# Reshaping a minibinder for an HxlR-type protein

Our target is a bacterial protein containing an HxlR-type helix-turn-helix domain. The site we are looking at spans a helical surface, neighbouring strands and a proline-rich loop, and it mixes positive charges with hydrophobic patches.

Here is the target: MTNVTRKTPRIPEGGAVREVLDRIGDKWSLLVIGTLRDGPMRFGALEAAVEGISQRMLTLTLKHLVVDGLVDRTAYAEVPPRVEYELTELGRTLLPLVISLAQWAMAHREEINANRTSR

And here is our starting binder, 92 residues long: MKKEKEERLEELKKELEKLSDEFFKEKKEIFKEDFTEDPDYRQWILETIYDQAYDHLSEYLKKKGVSEEEIKKILYEVYKEYEDKWKKYFEE

In silico complex, binder last:
Amino acid sequence: MTNVTRKTPRIPEGGAVREVLDRIGDKWSLLVIGTLRDGPMRFGALEAAVEGISQRMLTLTLKHLVVDGLVDRTAYAEVPPRVEYELTELGRTLLPLVISLAQWAMAHREEINANRTSR
Amino acid sequence: MKKEKEERLEELKKELEKLSDEFFKEKKEIFKEDFTEDPDYRQWILETIYDQAYDHLSEYLKKKGVSEEEIKKILYEVYKEYEDKWKKYFEE
Repeated sequence: MTNVTRKTPRIPEGGAVREVLDRIGDKWSLLVIGTLRDGPMRFGALEAAVEGISQRMLTLTLKHLVVDGLVDRTAYAEVPPRVEYELTELGRTLLPLVISLAQWAMAHREEINANRTSR
Repeated sequence: MKKEKEERLEELKKELEKLSDEFFKEKKEIFKEDFTEDPDYRQWILETIYDQAYDHLSEYLKKKGVSEEEIKKILYEVYKEYEDKWKKYFEE
């Protein structure tokens, strides 16, 4: 954690990486992005699909993703109102990375757990 | 034009008003600290609650055997009728 930023030889490259990780480095952002892989979803469907997230946390997470241009929020001018969330073109470019991280985690979780319990 | 249909619709709308009032009171409690800050964030939360209300009221109507097509029609009328009431729940 503390050592990554202190000895990065290419500071501009390290700074850009850090900025992105500050935006997507939390589990809720990554889980929401992964959950939106199949198209637009409403808040209730997202809440059900992202196990353990609270309504306040999902609201904050979606707001940050929308502000950063990774998720589109569409509030349809209908009665009753309907709101949908969908990955932007930029957000979709992030999907392969999220999926790769999930695959890595699934492949190595037992080894990680074993190391933790043996040290 | 069936009188029985009009009476059932009126009964459902009355029950939906009661359910929505309870729903919005609950959501106000959940988000109470968020409603005193940023007006844009408050609006974001209100829109989210309205969307959740649609799901909540739709679920009730599904349990009563109302078709998907009629659910949309009924909730359109309910939202038009009570929209201002619900907005004021979170203003004062």

Every structure and outcome I describe reflects a computer model's view of the interface, with nothing measured at the bench. Each mutant is built on the running best and compared with it.

## K27S/D51W

K27S/D51W is likely a setback, the prediction says. Beforehand, K27 in the binder's first helix hydrogen-bonds to target Q55, while D51 in its second helix makes a salt bridge with target R42 and a hydrogen bond to the backbone of target V83. The mutant cannot be placed reliably, so we have no new contacts to read and cannot blame either change alone.

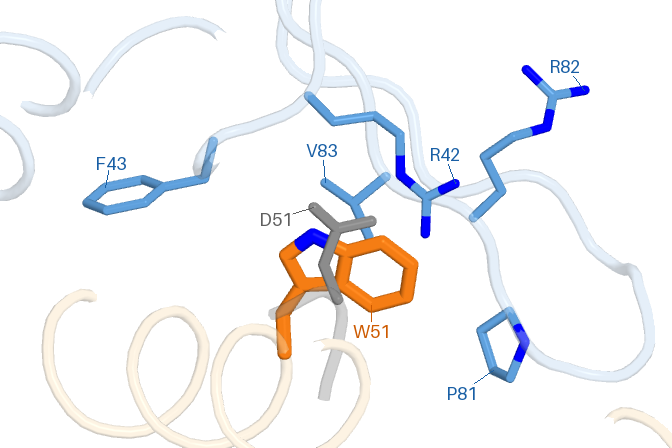
D51W beside target R42, F43 and V83, with the old side chain gray, the new one orange and target residues blue. In every panel, a dashed line is a polar contact in that particular model; the text counts only contacts that most of the models share.

## Y54F

Y54F, within the binder's second helix, has a neutral influence on predicted binding. Either ring rests against target P80, which suggests the hydroxyl is dispensable. Some first-helix contacts rearrange too, but we stay with the starting design.

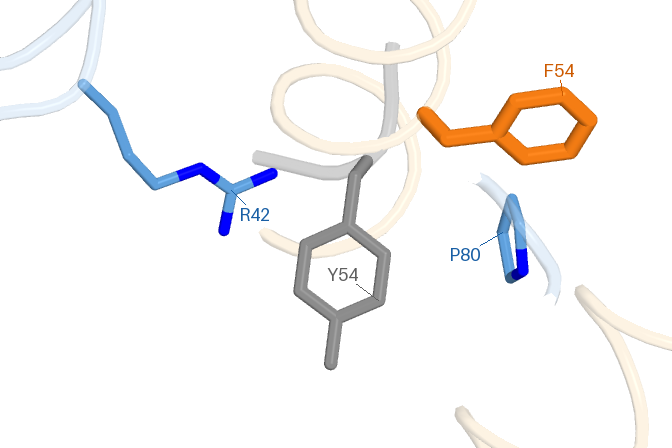
Y54F near target R42 and P80.

## D38Y/Y50L

As for D38Y/Y50L, computed binding is essentially unaffected. Binder loop position 38 trades a glancing contact with target K63 for packing against target L60, and leucine at binder position 50 meets target P81 as tyrosine did. Neither change is kept.

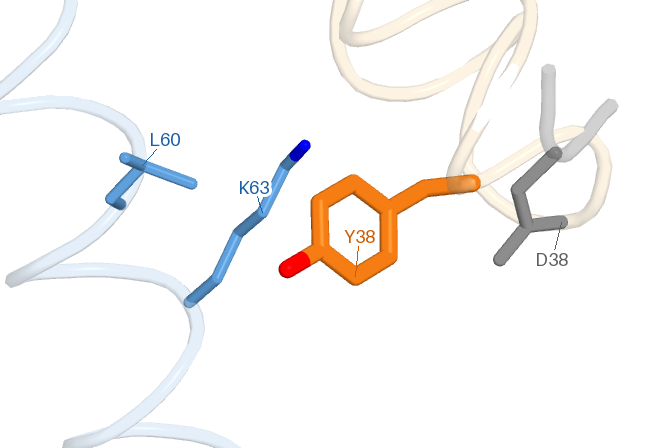
D38Y near target L60 and K63.

## F31Y

What F31Y does, basically, is boost predicted binding. This first-helix phenylalanine lies against target Q55 and R56. Tyrosine packs against target T59 and hydrogen-bonds both to it and to the backbone of target Q55. The added hydroxyl plausibly helps by finding polar partners the bare ring cannot use, and we carry F31Y forward.

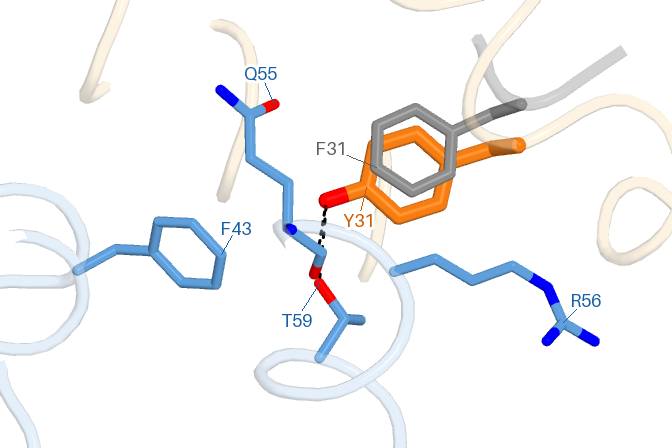
F31Y among target F43, Q55, R56 and T59.

## K27E/I30T

In terms of modelled binding, K27E/I30T is neither a gain nor a loss. In the binder's first helix, glutamate hydrogen-bonds to target Q55 as lysine did, while threonine loosens isoleucine's packing there. Binder Y31 and Q52 gain hydrogen bonds, perhaps compensating. We leave this pair behind.

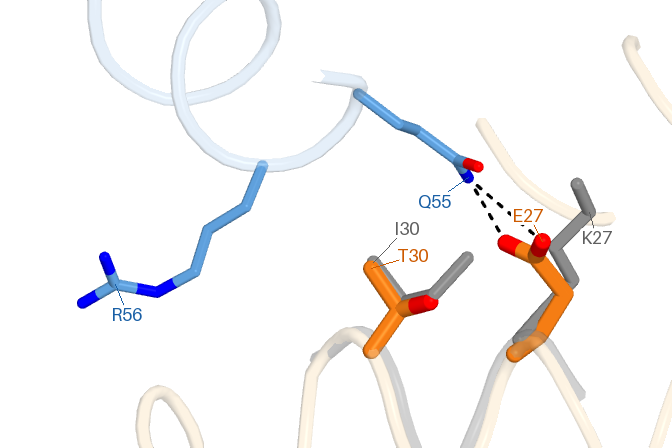
K27E/I30T beside target Q55 and R56.

## Y76F

The binder with Y76F is expected to bind about as avidly as the running best. Both rings reach from the third helix to target V79, so the hydroxyl seems to add little against this nonpolar partner. Tyrosine stays.

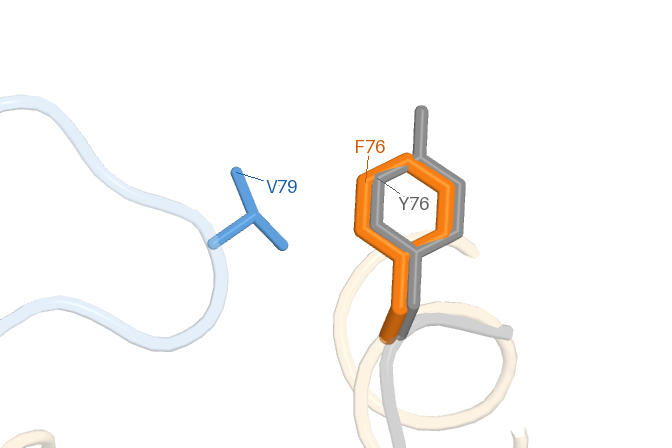
Y76F beside target V79.

## W44N/Y76I

W44N/Y76I is predicted to be a major setback. The binder's second-helix tryptophan spreads across target K63, V66 and R73, whereas asparagine engages only R73, albeit with a new hydrogen bond. Meanwhile, isoleucine at binder position 76 hardly reaches target V79. Lost packing at either position, or both, could explain the drop.

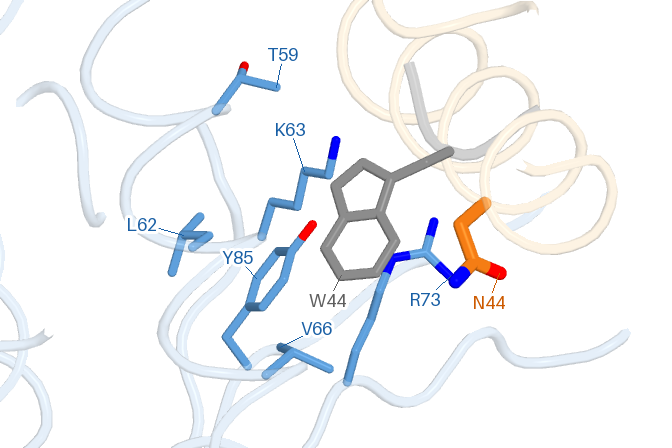
W44N facing target L62, K63, V66 and R73.

## I45Q

I45Q, within the second helix, disfavors binding in the model. Both side chains only graze target T59. Elsewhere, binder Y41 leaves that threonine, and binder T48 gains hydrogen bonds to target R73 and Y85. These contacts offer no clear explanation.

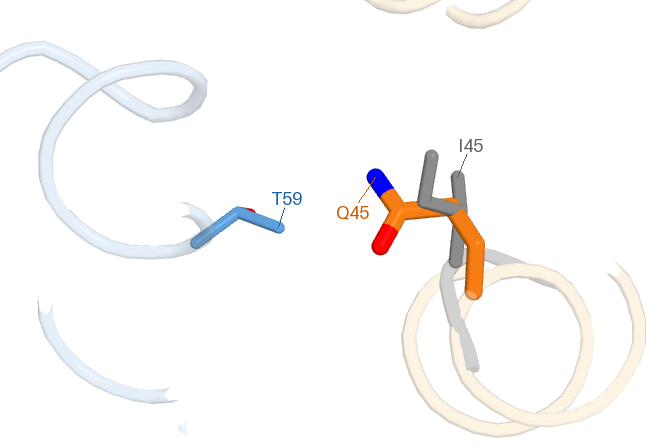
I45Q near target T59.

## D34A

With D34A, predicted binding suffers. The first-helix aspartate forms a salt bridge with target R56, while alanine has no lasting contact. Binder E33 takes up the arginine, but apparently cannot make up the loss.

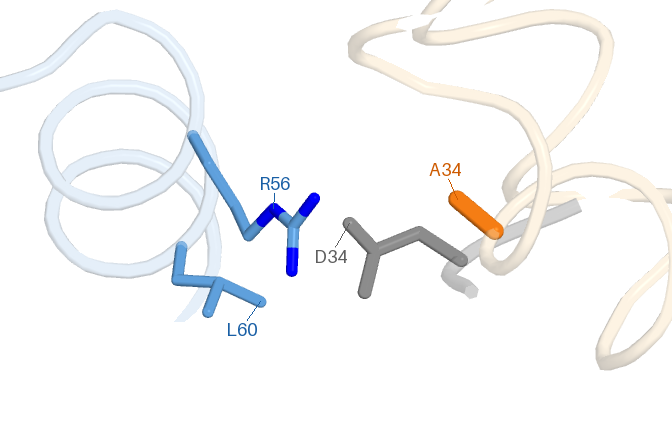
D34A near target R56 and L60.

## D34S

What D34S does is reduce computed binding. Serine only brushes target R56, and binder Y41 slips off target T59. A small polar group, it seems, is no substitute for the negative charge.

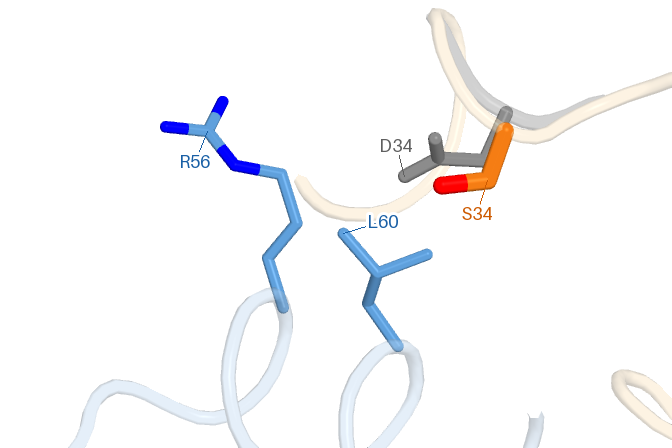
D34S near target R56 and L60.

## K80M

For predicted binding, K80M is level with the running best. Lysine and methionine both lean from the third helix onto target V79, suggesting that the contact uses the chain's nonpolar length more than its charge. We keep lysine.

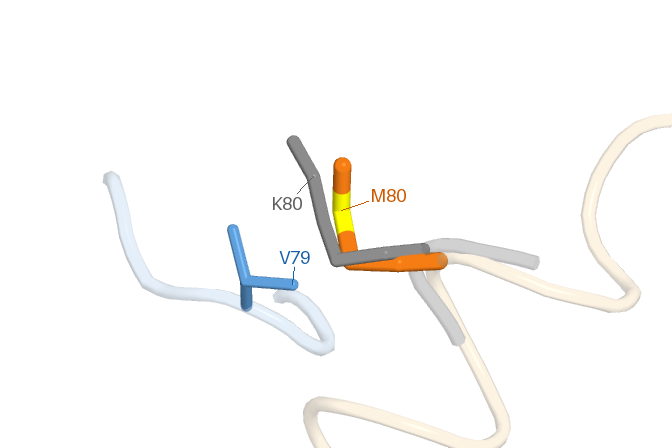
K80M beside target V79.

## W44V

The binder with W44V is expected to bind less avidly than the running best. Valine still touches target R73 but gives up target K63 and V66, and binder D51 loses its backbone hydrogen bond to target R42. With this position changed alone, we can infer that tryptophan's broad surface matters.

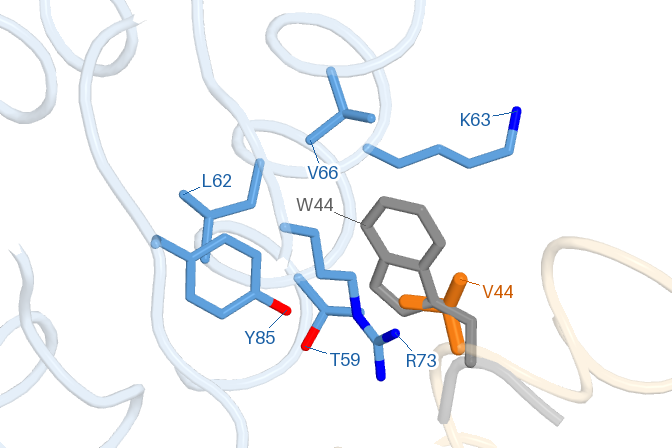
W44V facing target L62, K63, V66 and R73.

## F35L

F35L is likely an improvement, according to the model. Neither residue at this first-helix position holds a stable contact with the target, so the contacts do not tell us why. F35L joins F31Y in the running best.

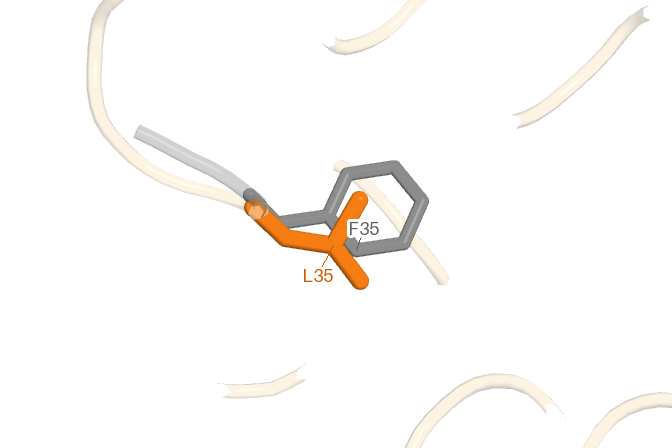
F35L, with no target residue close enough to draw.

## D34K

D34K, within the first helix, strongly disfavors predicted binding. Lysine settles against target L60, and target R56 pairs with binder E33 instead. Binder K80 also loses target V79. This is a larger drop than with alanine or serine, plausibly because we both remove the aspartate and put a like charge near the arginine.

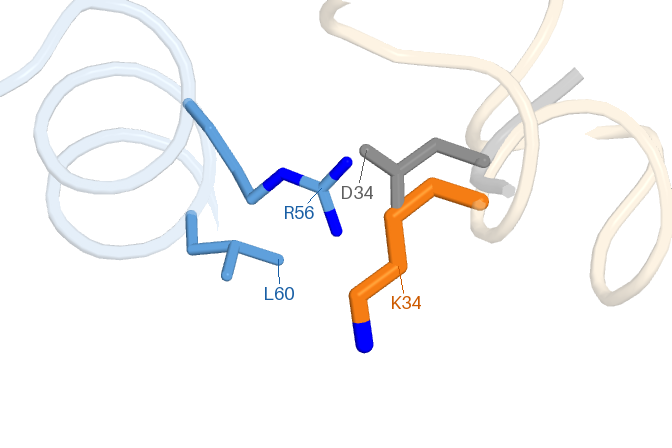
D34K near target R56 and L60.

## L75K

When it comes to L75K, modelled binding suffers. The third-helix leucine scarcely meets target P80, and lysine packs against it. However, binder K80 loses target V79, and binder W44 loses its backbone hydrogen bond to target R73. Perhaps leucine supports the binder's own fold better than a charged residue can.

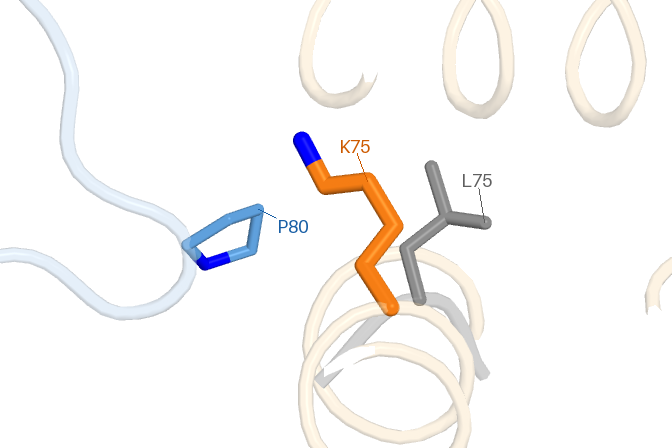
L75K beside target P80.

## I45V/D51A

What I45V/D51A does is strengthen predicted binding. Valine, like isoleucine, only skims target T59. Alanine gives up the salt bridge to target R42, along with aspartate's hydrogen bonds, and simply nestles against target V83.

Other contacts shift both ways. Binder D40 gains a salt bridge to target K63, and binder Y41 moves from target T59 to L60, while binder D34 loses some packing and W44 a backbone hydrogen bond. Smaller side chains may let the second helix seat better, though we cannot credit either alone. Both changes go forward.

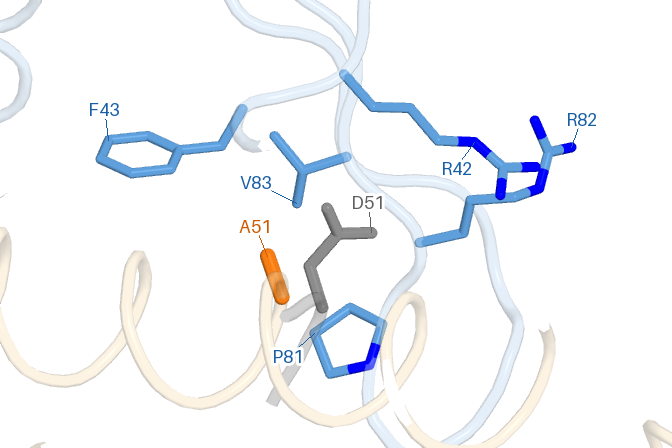
D51A beside target R42, F43 and V83.

## D40E

In terms of computed binding, D40E neither gains nor loses. Either acid reaches from the second helix to form a salt bridge with target K63, so the extra length appears tolerated. Aspartate stays.

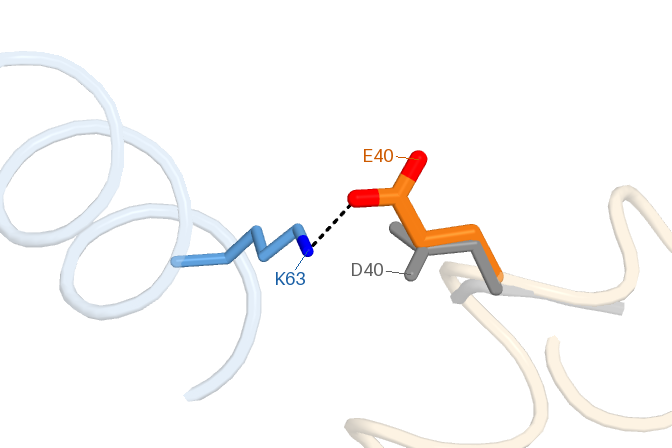
D40E beside target K63.

## T48D

The binder with T48D is predicted to bind less avidly than the running best. The second-helix threonine sits against target F43 and T59. Aspartate instead makes a salt bridge with target R73 and a hydrogen bond with target Y85. Some earlier contacts return, but the bridge from binder D40 to target K63 is among those lost. The new polar bonds may not repay those losses and the cost of burying a charge.

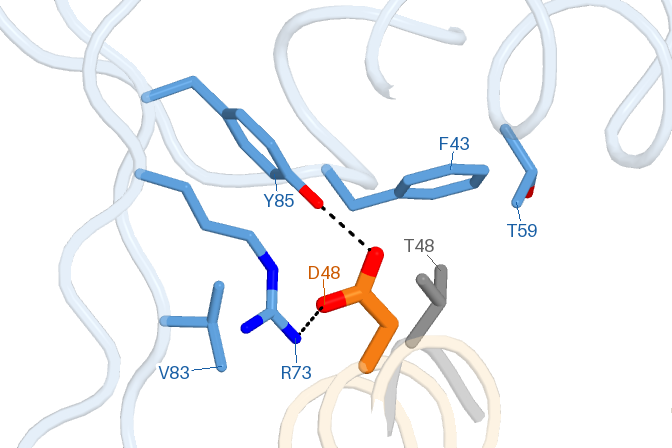
T48D among target F43, T59, R73 and Y85.

## F31Y/F35L/I45V/D51A

Our overall best carries F31Y/F35L/I45V/D51A. It is predicted to be far better than the start, with a confidently modelled interface.

Here is its sequence: MKKEKEERLEELKKELEKLSDEFFKEKKEIYKEDLTEDPDYRQWVLETIYAQAYDHLSEYLKKKGVSEEEIKKILYEVYKEYEDKWKKYFEE

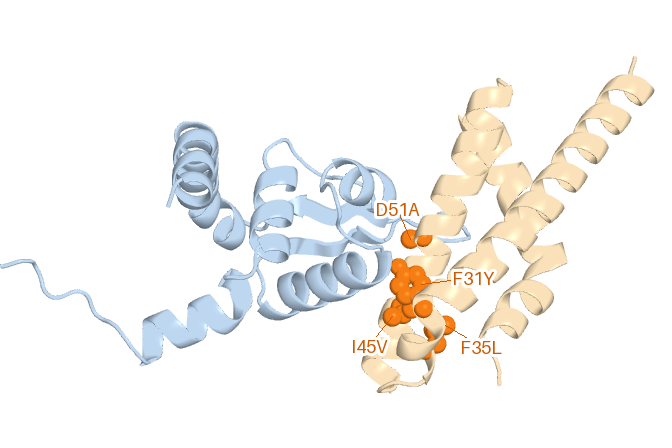
The final complex, with the target pale blue, the binder pale orange and the F31Y/F35L/I45V/D51A side chains as orange spheres.

So what does this target want? On the binder's first helix, the predictions favor tyrosine at 31, hydrogen-bonding to target Q55 and T59, and aspartate at 34, facing target R56. They also prefer leucine to phenylalanine at 35, for reasons we cannot see.

On the second helix, they favor a broad tryptophan at 44, threonine at 48 against target F43, and the smaller pairing of valine at 45 with alanine at 51. Binder acids at 40, 47 and 55 meet target K63, R73 and R42, respectively. Binder aromatics at 54, 76 and 79 cover the target loop around V79 and P80, with phenylalanine serving about equally well at 54 or 76.

What the predictions steer us away from is removing or, above all, reversing the charge at binder position 34, shrinking 44, or placing glutamine at 45, aspartate at 48 or lysine at 75.